The surface covered by this nanobody was mostly helical, with methionine and isoleucine side chains lying among polar and charged ones. It belonged to a Planctomycetaceae protein annotated as containing a signal transduction histidine kinase dimerisation/phosphoacceptor domain. All structures here were modeled, and every verdict on binding is a prediction from those models, not a measurement.

Target sequence: MNHEQDSTPSCAEDRRKQLRQLQHDIKTHLGIITMGLHALEGARNEPETFDEIIKMINTSGAEPLKEIVSEILKIACSD

Starting nanobody: QVQLQESGGGLVQAGGSLRLSCAASGNTDGLDNVGWYRQAPGKEREFVAAIIIGDETYYADSVKGRFTISRDNAKNTVYLQMNSLKPEDTAVYYCASYAEEYWGQGTQVTVSS

In silico complex, binder last:
Amino acid sequence: MNHEQDSTPSCAEDRRKQLRQLQHDIKTHLGIITMGLHALEGARNEPETFDEIIKMINTSGAEPLKEIVSEILKIACSD
Amino acid sequence: QVQLQESGGGLVQAGGSLRLSCAASGNTDGLDNVGWYRQAPGKEREFVAAIIIGDETYYADSVKGRFTISRDNAKNTVYLQMNSLKPEDTAVYYCASYAEEYWGQGTQVTVSS
Repeated sequence: MNHEQDSTPSCAEDRRKQLRQLQHDIKTHLGIITMGLHALEGARNEPETFDEIIKMINTSGAEPLKEIVSEILKIACSD
Repeated sequence: QVQLQESGGGLVQAGGSLRLSCAASGNTDGLDNVGWYRQAPGKEREFVAAIIIGDETYYADSVKGRFTISRDNAKNTVYLQMNSLKPEDTAVYYCASYAEEYWGQGTQVTVSS
């Protein structure tokens, strides 16, 4: 006999928790990109600083976001 | 809903030191990424330093070796230690949080020659 009150969290509930974590991670790395773009505006004439900010945007912003996109496909539930 | 408050600015002679604080309050995901910026009268705002998730730090060339950014997560506060100050460092200093683009009100730093 199956009862909803007796079951473990459903696949839909687990998926929602995973999506909330992914949303947080997306905001974190998107925020690094946004902050980096603001910083570039102030570093136009400082080549070493400019290059460091580009690296931050790529390695701490864009690259982790690409990994998050890959993780989205893993949230699918089996029917 | 994040509120940022800078403090620690003031008047200091060249060669001196100041420590700025950026305290966060309100309902947020915390201070994963914080940047310090400054704006002198008649100039565009410029990047000074950042601390991001994982505590990696980044500095403008003009302040590297003189300024240090750090974080105390228990206090929801980010610090900017400014040493060997120069008149060129005179500006209003702002902190900003990452994804919600919240900015503090600014704190004035004036370095006299």

Numbering is sequential along each chain, with no antibody scheme. The nanobody lay across target residues H24 to G42 and E48 to S60, using its framework as well as its CDR loops. Each mutant was compared with the baseline, the best design up to that point.

The first mutant changed D to Y at position 29 in CDR1 and E to D at position 101 in CDR3, where the old residues grazed target H24 and T34, respectively. The pair was predicted to be tolerated, and the baseline stayed. Y29 rested against target H24 while D101 had no lasting contact, an exchange that apparently mattered little.

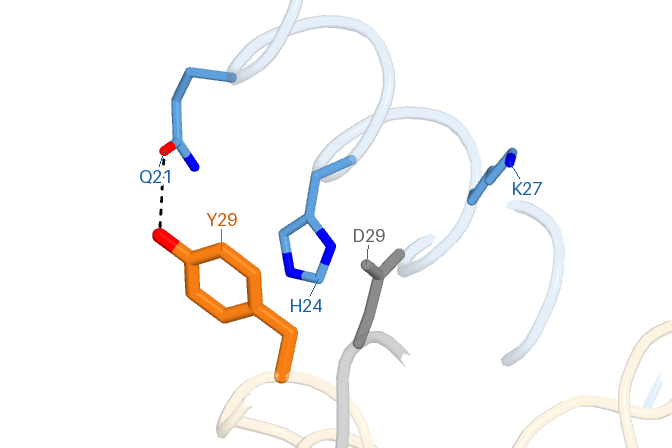
D to Y at position 29 near target Q21, H24 and K27, with the old side chain gray, the new one orange and target residues blue. Dashes in these pictures mark polar contacts in a single prediction; the text follows the consensus of the predictions, so the two can differ.

Next came E to Q at position 100 and E to H at position 101, replacing CDR3 glutamates that brushed target K27 and T34. The calculation had no real preference. Q100 made no consistent contact and H101 leaned on target T34, so neither negative charge seemed essential in this design.

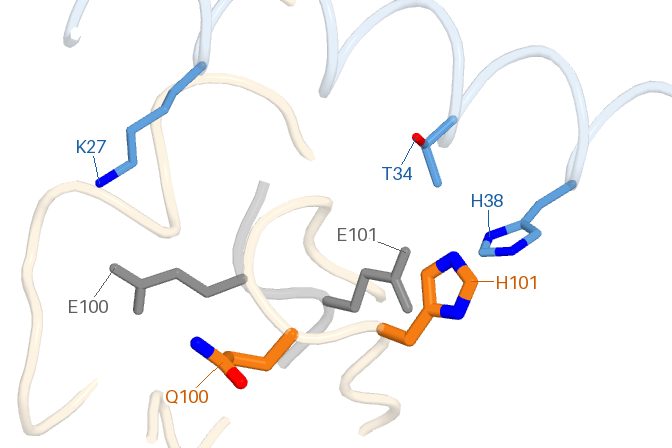
E to Q at position 100 and E to H at position 101, with target K27, T34 and H38.

E to D at position 101 was then tested alone, shortening the side chain that skimmed target T34. Predicted binding was essentially unchanged. D101 only grazed target H38, probably trading one marginal contact for another.

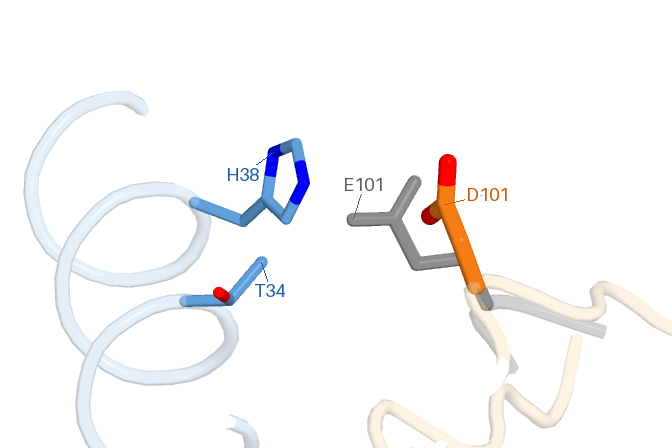
E to D at position 101, with target T34 and H38.

In CDR2, E to N at position 56 was paired with Y to A at position 58. The glutamate had brushed target S60, and the tyrosine had lain against target M56. This mutant was inferior by the score and was dropped. It could not be placed reliably on the target. Losing the ring's cover over the methionine is a plausible cause, though the two substitutions were not separated.

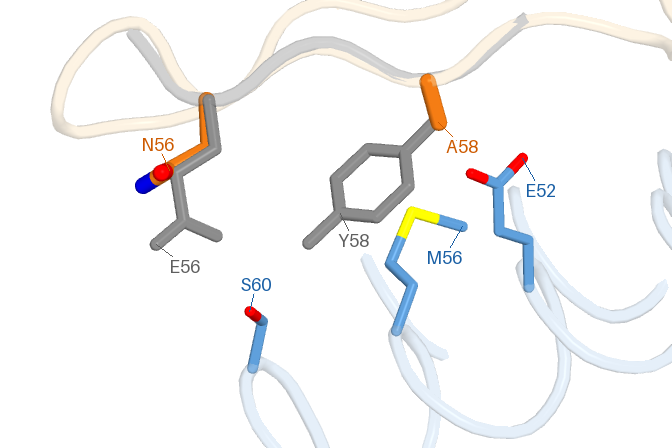
E to N at position 56 and Y to A at position 58, superimposed on the baseline's pose, with target E52, M56 and S60.

D to E at position 32 lengthened a CDR1 side chain that hydrogen bonded to target T28. The calculation rated it level with the baseline. E32 bonded to both target H24 and T28, and binder E100 settled against target H38. An added hydrogen bond may gain little when it merely replaces one to water.

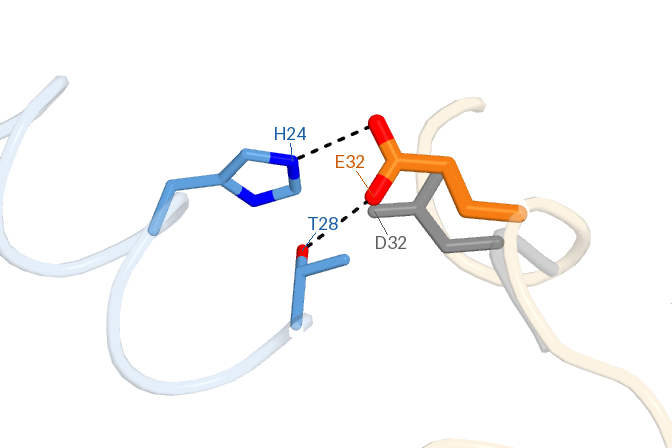
D to E at position 32, with target H24 and T28.

Another mutant combined D to S at position 32, Y to F at position 58 and Y to N at position 98 in CDR3. The original residues had contacted target T28, M56 and G31, respectively. Together the substitutions were predicted to be neutral. S32 and N98 made only glancing contacts, while F58 lay against target E52 and M56. A ring without its hydroxyl apparently sufficed at position 58 in this setting.

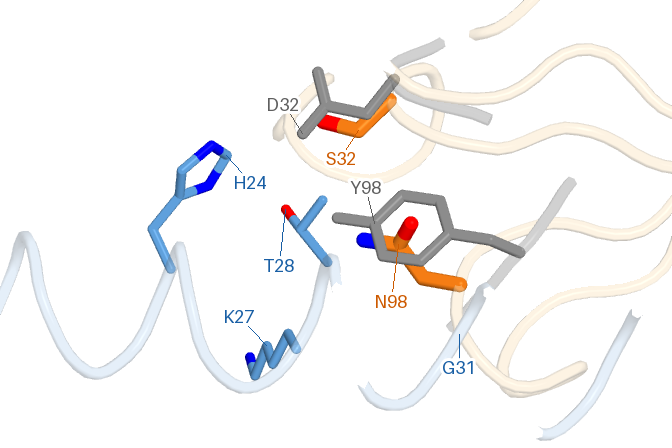
Y to N at position 98 and D to S at position 32, with target H24, K27, T28 and G31.

D to Q at position 32 came with E to D at position 100, altering the hydrogen bond partner of target T28 and the residue grazing target K27. The mutant was expected to bind about as well as the baseline. Q32 bonded to target H24 and T28, and D100 brushed target T34. Position 32 seemed to accept a range of polar side chains.

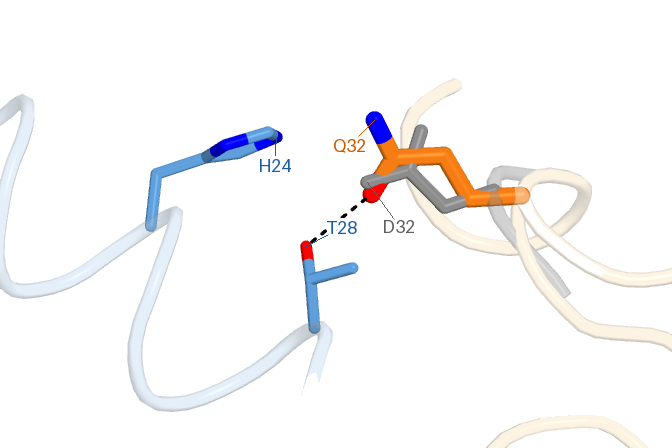
D to Q at position 32, with target H24 and T28.

I to A at position 52 trimmed a CDR2 residue that nestled against target I32 and M56. This was predicted to be tolerated, leaving the starting design as the baseline. A52 had no persistent contact, and the contacts do not explain why the lost hydrophobic packing cost so little.

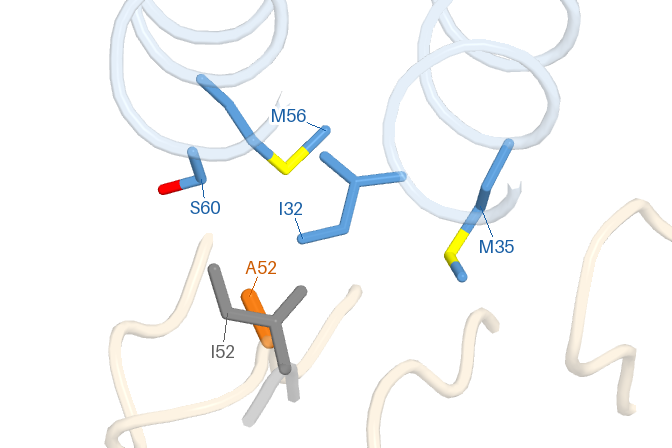
I to A at position 52, with target I32, M35, M56 and S60.

V to P at position 34 in CDR1 was combined with A to D at position 99 in CDR3. The valine had lightly touched target M35, and the alanine target K27 and G31. The calculation disfavored the pair, which was not kept. No dependable binding geometry emerged. Proline removes a backbone hydrogen bond donor and aspartate is costly to bury, so either could have been responsible.

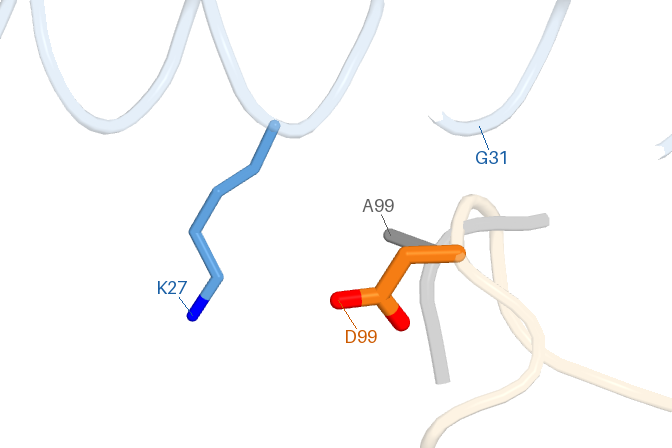
A to D at position 99, with target K27 and G31.

The next mutant carried L to V at position 31 in CDR1, A to S at position 50 in CDR2 and A to V at position 99. L31 had no regular target contact, A50 sat against target M35, and A99 grazed target K27 and G31. It was superior by the score and became the baseline. S50 still met target M35, but neither valine held a contact. The contacts offer no explanation, though the valines may have helped shape their loops.

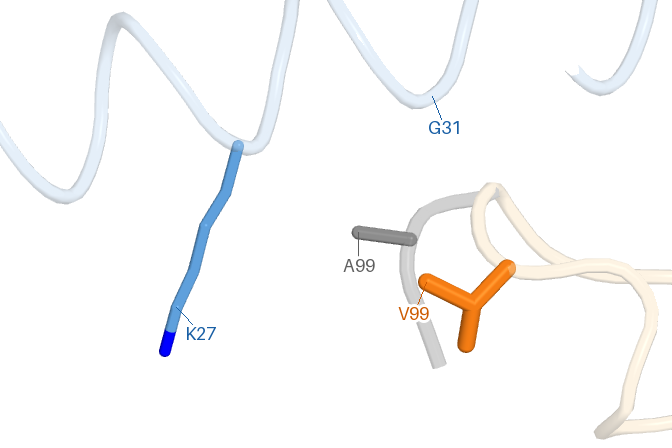
A to V at position 99, with target K27 and G31.

S to A at position 50 then restored the original residue where serine had rested on target M35. The reversion was predicted to boost binding and was carried forward. A50 touched the methionine only lightly, but a methyl group probably suited that nonpolar neighbor better than a hydroxyl. This also implied that the preceding gain came from one or both valines.

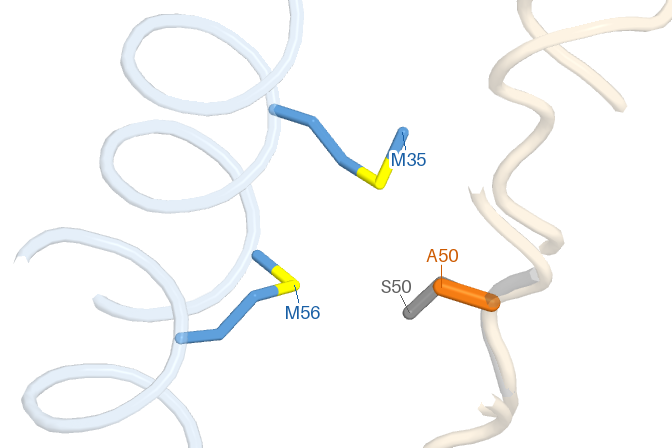
S to A at position 50, with target M35 and M56.

I to V at position 52 was joined by Y to F at position 98. In this baseline, I52 contacted target I32, M35 and M56, while Y98 covered target G31, T34, M35 and H38 and hydrogen bonded to that histidine. The mutant was expected to be a stronger binder and became the new baseline. V52 kept target I32 and M35, and F98 covered the same stretch without the hydrogen bond. Binder Y58 gained contact with target K55 and S60, including a hydrogen bond to the serine, and binder D61 moved away from the like charge of target E46. Slightly smaller side chains may have let the nanobody seat better, although neither substitution can be credited alone.

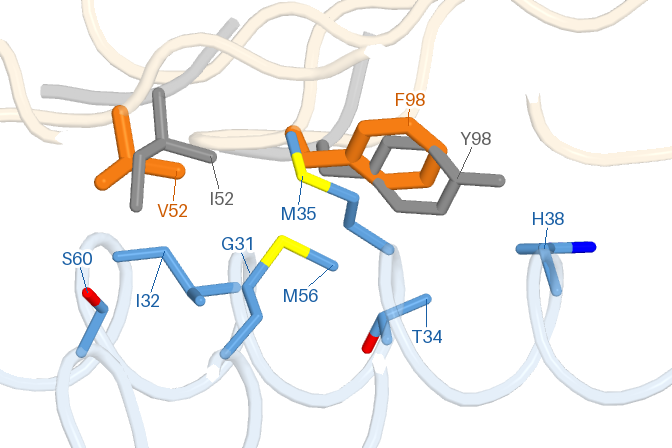
Y to F at position 98 and I to V at position 52, with target G31, I32, T34, M35, H38 and M56.

D to N at position 29 and A to F at position 50 replaced a hydrogen bond partner of target H24 and the small neighbor of target M35. The combination was predicted to diminish binding and was discarded. N29 only brushed the histidine. F50 reached target M35, A39 and M56, but binder Y58 lost its packing against target K55 and S60. The bulky ring may have displaced its neighbors, and the lost hydrogen bond may also have counted.

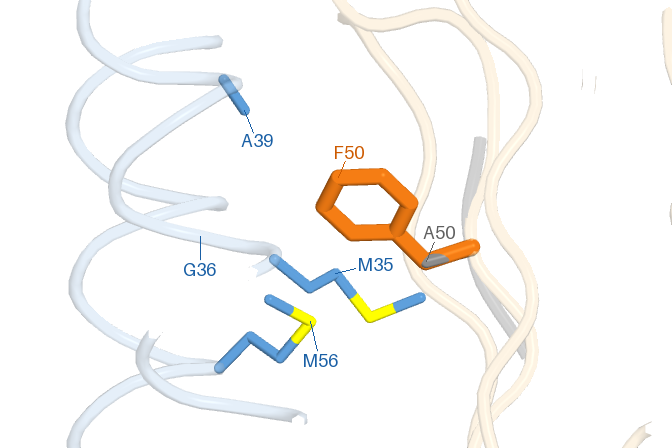
A to F at position 50, with target M35, G36, A39 and M56.

N to F at position 33 altered a CDR1 residue that hydrogen bonded to the backbone of target T28 and lay against target I32. The calculation strongly disfavored it, so the baseline stood. F33 contacted target G31, I32 and M35 but could not make the hydrogen bond. Binder V52 lost target M35, and binder E100 lost its salt bridge to target K27. The asparagine probably provided a compact polar anchor that extra hydrophobic surface could not replace.

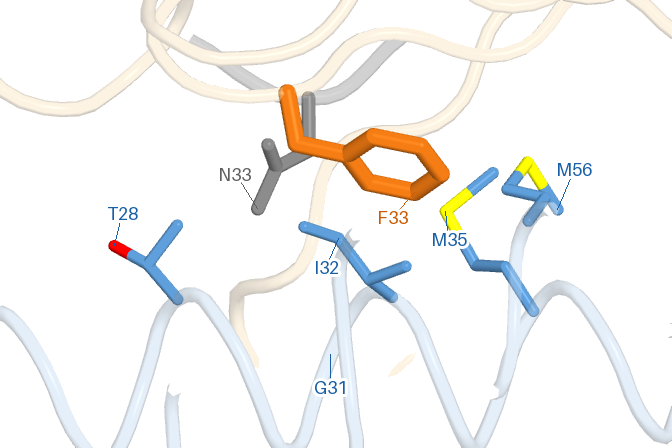
N to F at position 33, with target T28, G31, I32, M35 and M56.

V to I at position 52 was paired with I to H at position 53 in CDR2. The valine had touched target I32 and M35, and the isoleucine target T28. This mutant was expected to be a much weaker binder and was set aside. I52 met target I32 and S60, H53 found no stable partner, and binder N33 lost its hydrogen bond to the target backbone. Isoleucine at position 52 had served in earlier baselines, which casts more suspicion on the histidine without isolating it.

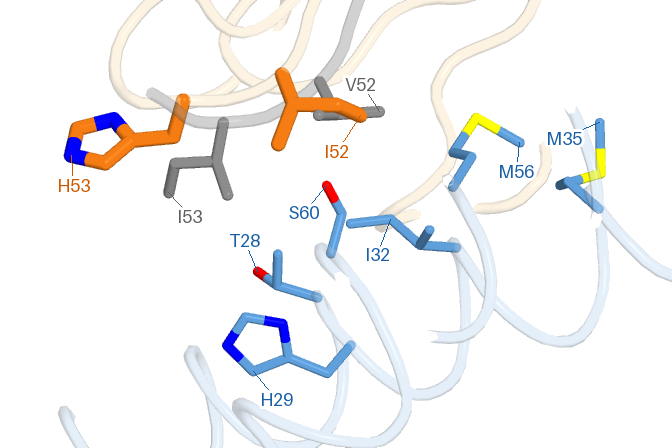
V to I at position 52 and I to H at position 53, with target T28, H29, I32, M35, M56 and S60.

F to D at position 98 exchanged the ring covering target G31, T34, M35 and H38 for a small acid. It was predicted to be damaging and was not retained. D98 touched only target G31, and binder Y37 lost its hold on target H38 and the M35 backbone. Since asparagine had been tolerated here in an earlier combination, the penalty may reflect the charge, or a greater reliance on the ring in this baseline.

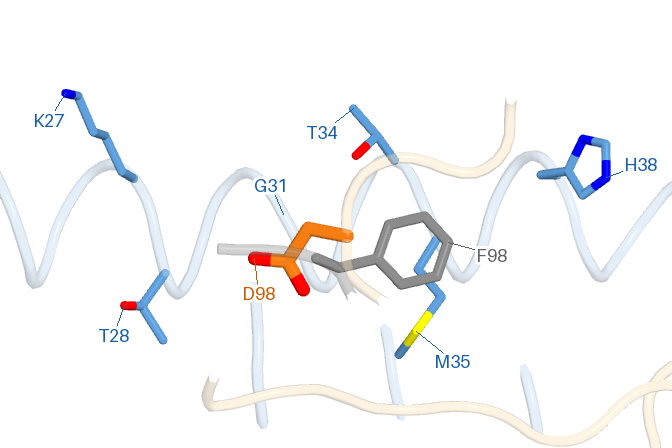
F to D at position 98, with target K27, T28, G31, T34, M35 and H38.

I to K at position 53 was tried with Y to F at position 58. The isoleucine had rested on target T28, while the tyrosine spanned target E52, K55, M56 and S60 and hydrogen bonded to the serine. The mutant was far inferior by the score and was dropped. K53 still reached target T28, but F58 kept only target E52 and M56. Binder E100 lost its salt bridge to target K27, and binder E101 its hydrogen bond to target H38. Phenylalanine had been tolerated before the bond to target S60 formed, so the missing hydroxyl, the new charge or both could be to blame.

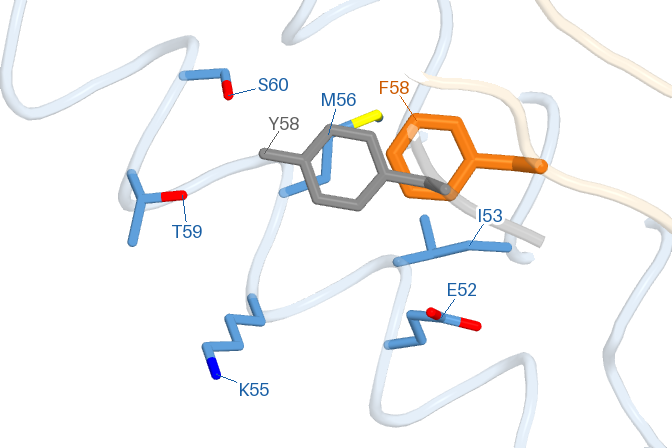
Y to F at position 58, with target E52, I53, K55, M56, T59 and S60.

The best design overall carried L to V at position 31, I to V at position 52, Y to F at position 98 and A to V at position 99. It was far superior to the starting nanobody by the score, with a confidently modeled interface.

Final nanobody: QVQLQESGGGLVQAGGSLRLSCAASGNTDGVDNVGWYRQAPGKEREFVAAIVIGDETYYADSVKGRFTISRDNAKNTVYLQMNSLKPEDTAVYYCASFVEEYWGQGTQVTVSS

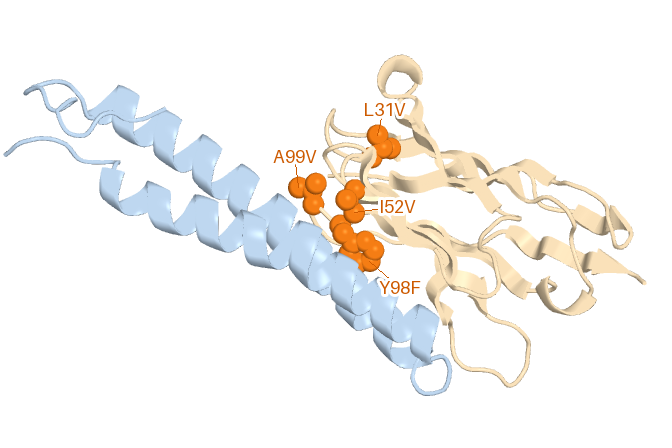
The final complex, with the target pale blue, the binder pale orange and side chains differing from the start as orange spheres.

For this target, the predictions favored close-fitting, mostly nonpolar cover over target G31, I32, M35 and M56, held by a few polar anchors. On the binder, that meant asparagine at position 33 to reach the target T28 backbone, alanine at position 50 beside target M35, and tyrosine at position 58 over target M56 and S60. Valine at position 52 and phenylalanine at position 98 were favored together, as were the valines at positions 31 and 99. Isoleucine appeared the safest choice at position 53, although it was never changed alone. Framework Y37, F47 and K64 supplied further contacts but went untested, while positions 32, 100 and 101 accepted other polar residues in the starting design.

The calculations argued against phenylalanine at binder position 33, serine at position 50 and aspartate at position 98. With less certainty, since these came in combinations, they also disfavored a large ring at position 50, histidine or lysine at position 53, alanine at position 58, and proline at position 34 with aspartate at position 99. Added contacts alone were a poor guide to predicted binding, and side chains that fitted without disturbing their neighbors generally fared better.